Substitutions in a nanobody against Arabidopsis early nodulin-like protein 19

Target, early nodulin-like protein 19 from Arabidopsis thaliana: KKYLVGDKKFWNPNINYTLWAQGKHFYVGDWLYFVFYRDQHNILEVNKADYEKCISNRPIRNYTRGAGRDIVPLYETRRYYLLDGRGGCVQGMKLDVLVETPPPPPPFTPPPPAQ

Starting binder, a nanobody (VHH): EVQLVESGGGLVQPGGSLTLSCAASGSSFTFDYMAWYRQAPGKKRELVAGIYINGFTDYMDSVKGRFTISRDNAKNSVYLQMNSLRAEDTAVYYCAAENLRGRGSRRSEIYWGQGTLVTVSS

Backbone model:
């Protein structure tokens, strides 16, 4: 499943991404999709401490490719901490998501027996 | 050791076409992201097109509709079909590949080819 981060508001300052994420369930294999004006913002993964302080000079990973339309694939069952390292983090451009294993499929229901 | 080898560059007339190819060797895994960058003299290296393992593609605006990126995961290869070439497309084109799985190194690691020259003569 692919999620457009921020929906129609995209990846911009002064948007509550905690609220955007509320009620969503993120599973291994899902993707977060970020849209923003190229060169104005980026998308960085950081540890929890750096996320809370908006520290961006030592990211775990930089997902920014230069087109302003970037994907963060969610390959691991863990919490991901993502932020804008160009000043947007202190303006709310940060997102914290917990990635889970998908629930098991429902059990097979055999046909009812003939009477 | 991972090596990226580009091919398919050359001299072409305006309006012409070229196909660039890049094959990765020394890797037993499929890259999450493969891309073509280019660098013209006196300019910064810029993303031309990228393709993720799930098939998502992205293009710089000036090449959209003219260039098509594709990949063959069985051959660990990425291709750039360049149509309707213009003089401003003249550059050295670089293949790039990145693995986004798991906890990688503390810095992003991206593998680069040596580059292949594309010249669009007026």
């Amino acid at each position: 499943k692919k999620y457009l981060v921020g929906d129609k508001k995209f990846w911009n300052p002064n948007i509550n991404y905690t609220l955007w994420a509320q009620g969503k369930h993120f599973y291994v294999g899902d993707w977060l999709y970020f849209v923003f004006y190229r060169d104005q913002h980026n998308i960085l993964e950081v540890n929890k401490a750096d996320y809370e302080k908006c520290i961006s000079n030592r990211p775990i990973r930089n997902y920014t490719r230069g087109a302003g339309r970037d994907i963060v694939p969610l390959y691991e069952t863990r919490r991901y901490y993502l932020l804008d390292g160009r000043g947007g983090c202190v303006q709310g451009m940060k997102l914290d998501v917990l990635v889970e294993t998908p629930p098991p499929p429902p059990p097979f229901t055999p046909p009812p027996p003939a009477q | 050791e991972v090596q990226l080898v580009e091919s398919g560059g050359g001299l072409v007339q305006p309006g012409g076409s070229l196909t660039l190819s890049c094959a990765a060797s020394g890797s037993s895994f499929t890259f999450d992201y493969m891309a073509w960058y280019r660098q013209a003299p006196g300019k910064k290296r810029e993303l031309v097109a990228g393709i993720y393992i799930n098939g998502f593609t992205d293009y710089m605006d000036s090449v959209k509709g003219r260039f098509t990126i594709s990949r063959d995961n069985a051959k660990n290869s990425v291709y750039l079909q360049m149509n309707s070439l213009r003089a401003e497309d003249t550059a050295v084109y670089y293949c790039a590949a990145e693995n986004l799985r798991g906890r990688g190194s503390r810095r992003s690691e991206i593998y680069w080819g040596q580059g292949t020259l594309v010249t669009v003569s007026s």

All structures and binding effects here are inferred by computation, and none is an experimental observation. Residues are numbered sequentially along each chain, with no antibody numbering scheme.

The site on the target combines strand residues, including Trp31, Arg69, Ile71 and Pro73, with loops bearing Arg61, Arg65 and Tyr75. In the starting model, the binder's CDR2 covers target Trp31 and Ile71 and pairs with Arg69, while CDR1 and CDR3 meet the loops. Each step is built on and compared with the best design so far, called the reference.

Step 1. Computed for F56L with G102E: weaker binding to the target. In the reference, binder Phe56 in CDR2 rests against target Lys2, Trp31 and Ile71, and Gly102 in CDR3 just grazes target Arg61. The variant has no reliably modelled pose, so its contacts are unknown. Leucine may cover this patch less well than an aromatic ring, or the loop may need glycine's flexibility. Neither substitution is kept.

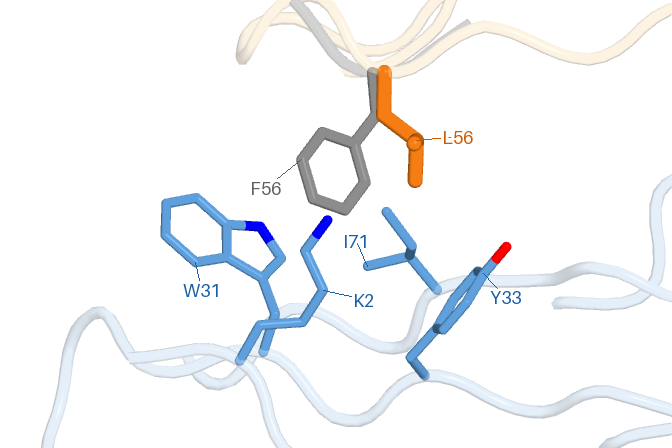
F56L beside target Lys2, Trp31, Tyr33 and Ile71, with the old side chain in gray, the new one in orange and target residues in blue. Dashes in these pictures mark polar contacts in a single prediction; the text goes by what most predictions agree on, which may be fewer bonds.

Step 2. L100F vs. the reference: weaker predicted binding. Binder Leu100 in CDR3 lies against target Pro73 and makes a backbone hydrogen bond to target Arg61. With phenylalanine, the binder cannot be placed with confidence. Both side chains are hydrophobic, so the likely difficulty is fitting a larger, flat ring into the space leucine occupies. Leu100 stays.

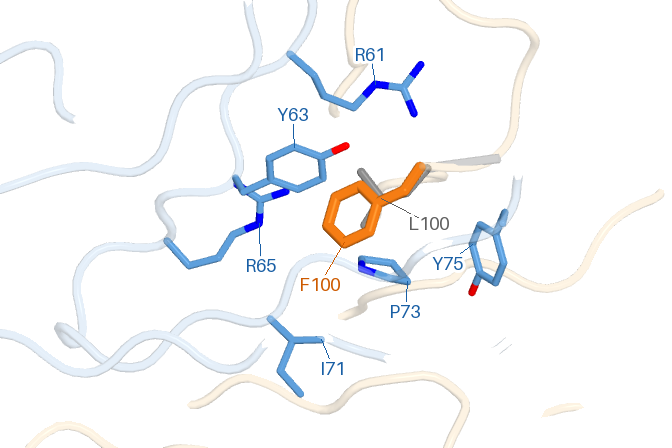
L100F among target Arg61, Tyr63, Arg65, Ile71, Pro73 and Tyr75.

Step 3. Relative to the reference, Y33D with Y59Q is predicted to make the nanobody a poorer binder. Binder Tyr33 in CDR1 leans on target Arg65, and binder Tyr59 in CDR2 has a backbone hydrogen bond to target Arg69. Aspartate could in principle pair with Arg65, but no dependable pose emerges to support this. Losing the ring against that arginine is a plausible cost, although Y59Q may also contribute. Both tyrosines stay.

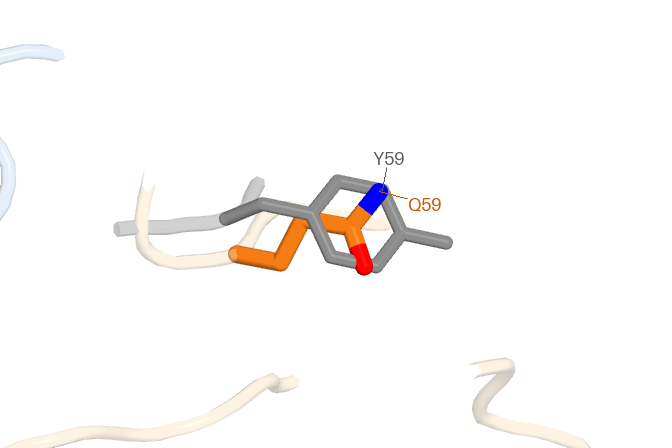
Y59Q, with no target residue near enough to be drawn.

Step 4. Computed for R101A with R106W: weaker binding to the target. In the binder's CDR3, Arg101 packs against target Tyr75, whereas Arg106 only brushes target Ile60. Alanine removes most of the side chain available to Tyr75, and tryptophan adds bulk at the rim. Either could be responsible, and the variant's placement is too uncertain to decide. The reference is unchanged.

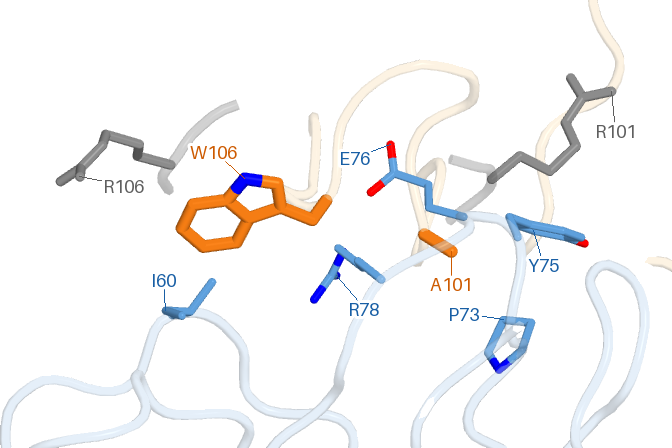
R106W and R101A, with the old binder laid onto the new pose, near target Ile60, Pro73, Tyr75, Glu76 and Arg78.

Step 5. N54F with S108Y vs. the reference: about equivalent in predicted binding. Binder Asn54 in CDR2 contacts target Trp31, and phenylalanine reaches both Trp31 and Ile71. Binder Ser108 in CDR3 hardly meets target Arg61, whereas tyrosine lies against Arg61 and Arg65 and hydrogen-bonds to Arg65 and the backbone of target Asn62. The binder's framework also gains contacts along target Arg65 to Ala67.

In exchange, binder Asp32 and Phe56 lose their packing with target Tyr75 and Lys2, respectively, and binder Tyr59 loses its bond to target Arg69. The gains and losses appear to cancel, and the pair is not carried forward.

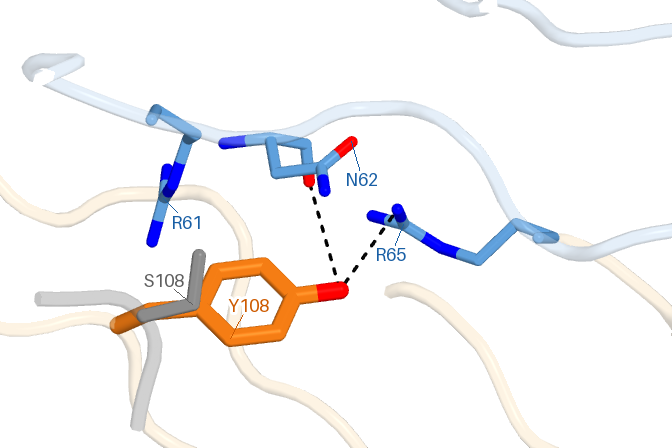
S108Y with target Arg61, Asn62 and Arg65.

Step 6. Relative to the reference, S108D is expected to give a poorer binder. Binder Ser108 sits at the edge of target Arg61, so a carboxylate might seem a natural partner, yet the variant finds no convincing pose. One possibility is that stripping water from aspartate costs more than any charge pairing returns. Ser108 stays.

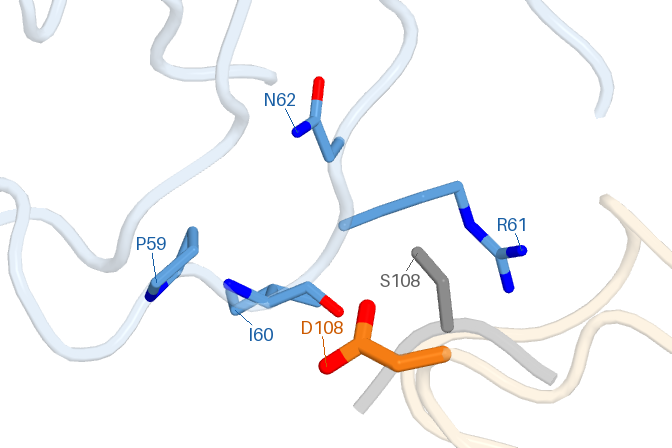
S108D with target Pro59, Ile60, Arg61 and Asn62.

Step 7. Computed for N54F alone: tighter binding to the target. Binder residue 54 contacts target Trp31 both before and after, while binder Phe56 loses its contact with target Lys2. A phenyl ring probably complements the broad indole of Trp31 better than a small polar amide does. The result also suggests that S108Y offsets this benefit in step 5, despite its added contacts. The N54F design becomes the reference.

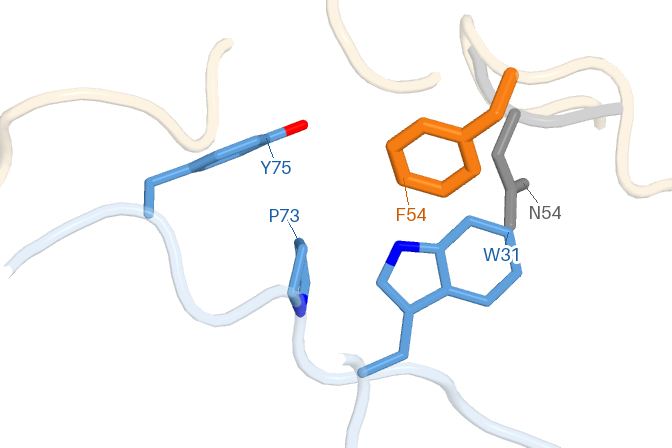
N54F with target Trp31, Pro73 and Tyr75.

Step 8. G102N with R103D vs. the reference: roughly equivalent modelled binding. Binder residue 102 only skims target Glu76, whether it is glycine or asparagine. Binder Arg103 has marginal contact with target Arg61 and Glu76, and aspartate there has no lasting partner. Elsewhere, binder Tyr52 gains packing and a hydrogen bond with target Arg65, while binder Asp58 stops packing against target Arg69 and approaches the like charge of target Asp70. These shifts may balance out, and neither substitution is kept.

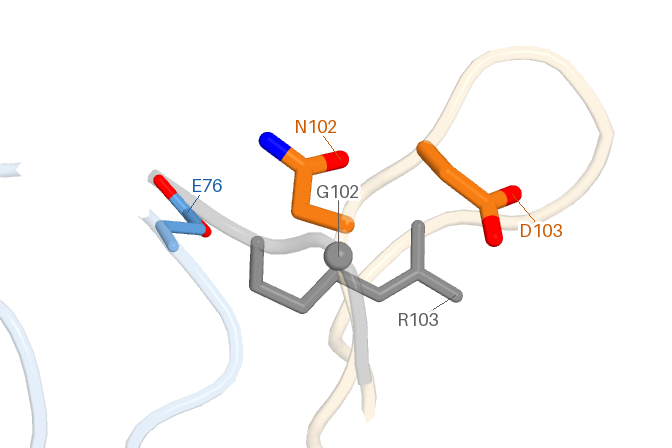
R103D and G102N near target Glu76, with the old binder laid onto the new pose.

Step 9. Relative to the reference, R103P with R107K is predicted to make a better binder. Both CDR3 positions remain peripheral. The light contact of binder residue 103 moves from target Arg61 and Glu76 to Arg78, and that of residue 107 narrows from target Pro59 and Ile60 to Ile60 alone. Binder Gly102, however, gains a backbone hydrogen bond to target Glu76. Proline may hold the loop in a shape that allows this bond, but its effect is not separated from that of R107K. Both substitutions enter the reference.

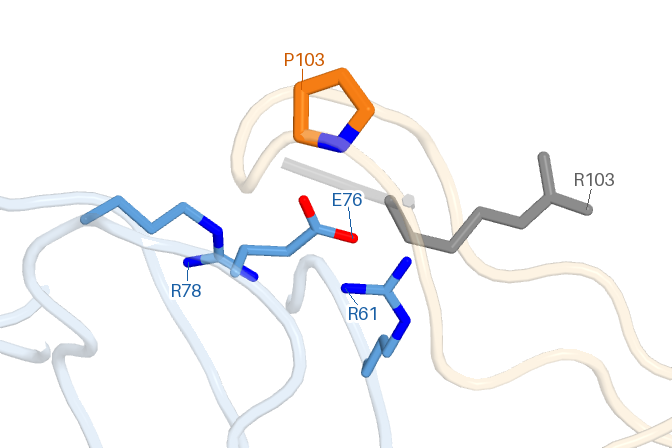
R103P with target Arg61, Glu76 and Arg78.

Step 10. Computed for K107I: essentially unaltered binding to the target. Binder Lys107 grazes target Ile60, and isoleucine makes similarly faint contact with Pro59 and Ile60. Elsewhere, binder Phe54 reaches target Pro73, and binder Lys64 is no longer close to the like charge of target Arg69, with no net benefit. Position 107 seems too lightly engaged for a hydrophobic side chain to help. Lys107 stays.

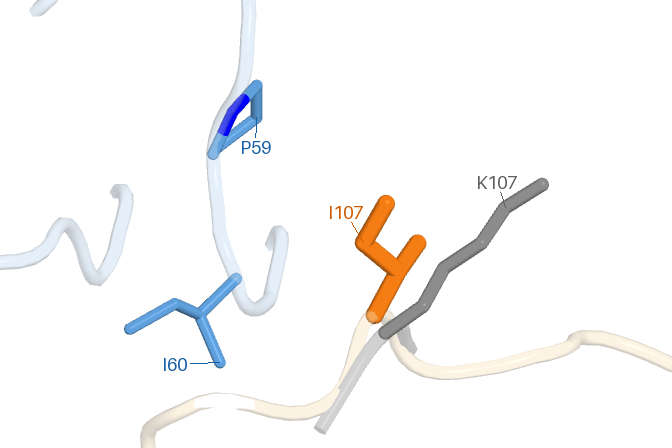
K107I with target Pro59 and Ile60.

Step 11. L100A with P103Q vs. the reference: far weaker predicted binding. In the current reference, binder Leu100 nestles against target Tyr63, Pro73 and Tyr75, whereas alanine makes only a backbone hydrogen bond to target Arg61. Glutamine at binder position 103 loses proline's slight touch on target Arg78.

The surrounding interface also shifts. Binder Phe54 leaves target Ile71, binder Leu47 moves from target Arg65 to Gly66 and Ala67, and binder Lys44 gains a salt bridge with target Asp39. Lost leucine packing is a likely cause, which together with step 2 suggests a space suited to a medium-sized side chain, but removing the proline may matter too. Both substitutions are dropped.

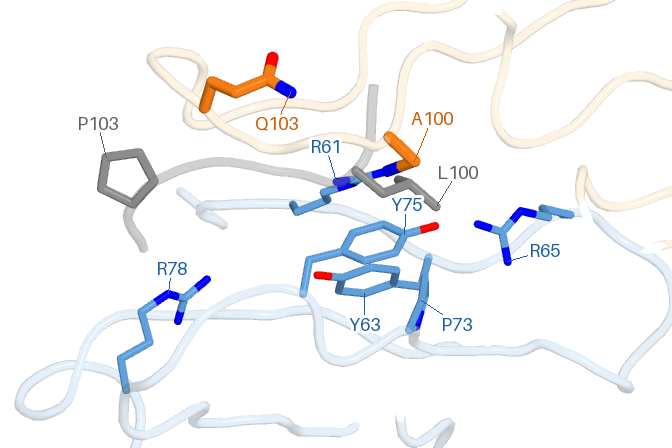
L100A and P103Q with target Arg61, Tyr63, Arg65, Pro73, Tyr75 and Arg78.

Step 12. Relative to the reference, S28T with E109K gives a slightly better binder in the model. Neither binder position 28 in CDR1 nor 109 in CDR3 has a persistent target contact, before or after. Binder Phe54 gains packing against target Pro73, but the contacts do not explain how either substitution produces the small improvement. Both are carried into the reference.

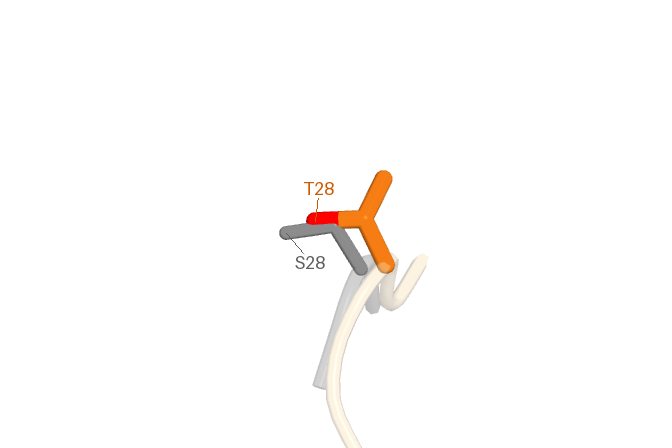
S28T, with no target residue close enough to appear.

Step 13. Computed for D58Q with R101Y: much weaker binding to the target. Binder Asp58 in CDR2 lies against target Arg69 and forms a salt bridge with it. Binder Arg101 rests on target Tyr75 and has a backbone hydrogen bond to target Arg61. No trustworthy pose is found for the variant. Neutral glutamine cannot preserve the charge pair, and tyrosine may fit poorly where flexible arginine lies, so either could contribute. The reference stands.

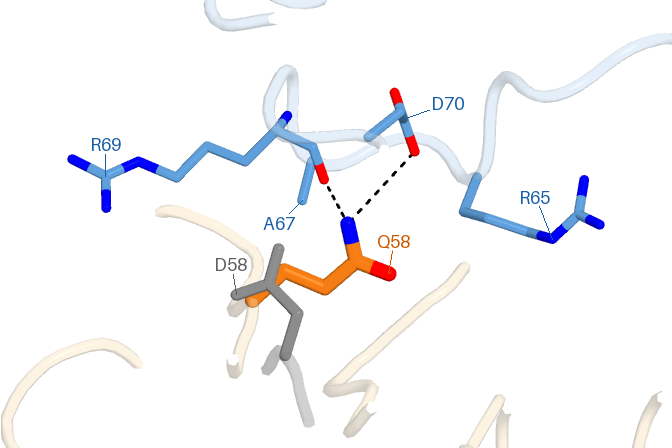
D58Q with target Arg65, Ala67, Arg69 and Asp70.

Step 14. F54D with S108Y vs. the reference: far weaker computed binding. Binder Phe54 now covers target Trp31, Ile71 and Pro73, while binder Ser108 contacts target Arg61 and shares a backbone-to-backbone hydrogen bond with target Ile60. The variant's pose is too uncertain to assign contacts. Placing a charge against a nonpolar patch is probably costly, consistent with step 7, and S108Y may add a penalty of its own. Neither is kept.

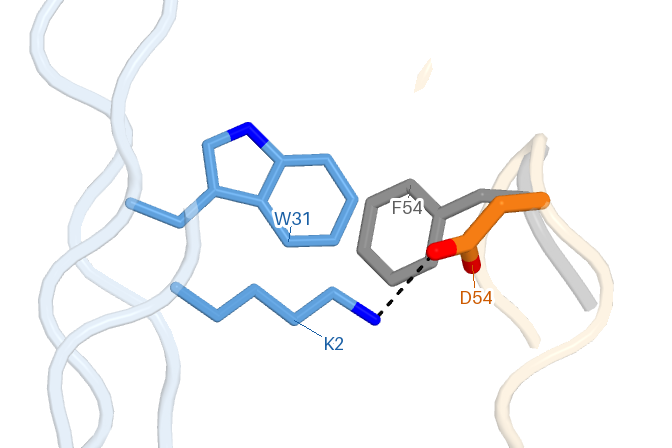
F54D near target Lys2 and Trp31, with the old binder laid onto the new pose.

The best design overall is the one from step 12, carrying S28T, N54F, R103P, R107K and E109K. It is predicted to bind far better than the starting nanobody, and its modelled interface is of moderate confidence.

Final sequence: EVQLVESGGGLVQPGGSLTLSCAASGSTFTFDYMAWYRQAPGKKRELVAGIYIFGFTDYMDSVKGRFTISRDNAKNSVYLQMNSLRAEDTAVYYCAAENLRGPGSRKSKIYWGQGTLVTVSS

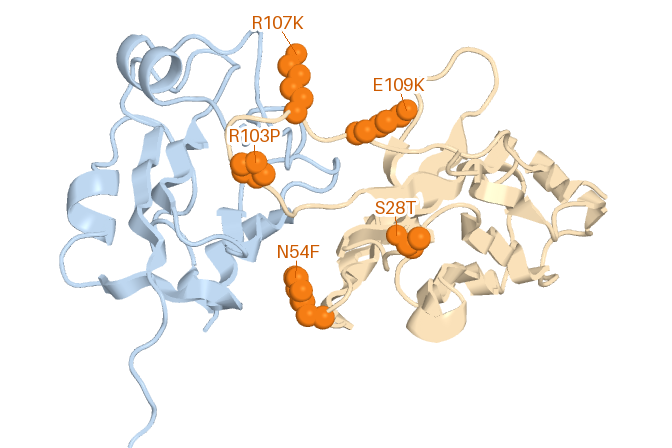
The whole final complex, with the target in pale blue, the binder in pale orange and side chains that differ from the start as orange spheres.

Against this target, the predictions favor an aromatic CDR2 surface over the strands. Binder Phe54 covers target Trp31, Ile71 and Pro73, with binder Tyr52 and Phe56 also meeting Ile71. N54F is the only gain traced to a single substitution. In CDR3, they favor a medium-sized aliphatic side chain, leucine, at position 100 against target Pro73 and Tyr75, and a small neutral serine at 108 beside target Ile60 and Arg61.

The favored model also pairs acids with the target's arginines: binder Asp58 and Asp61 with Arg69, and binder Glu98 with Arg65. It keeps binder Tyr33 on target Arg65, binder Asp32 and Arg101 on target Tyr75, and binder Pro103 next to the Gly102 backbone bond with target Glu76. These preferences are less certain because they rest on modelled contacts or paired substitutions.

The predictions disfavor phenylalanine at binder position 100 and aspartate at 108. Paired substitutions also argue against shrinking Leu100, putting an acid at 54 or tyrosine at 108, and replacing Tyr33, Phe56, Asp58 or Arg101. Extra contacts, or an opposite charge nearby, are not enough by themselves to improve predicted binding.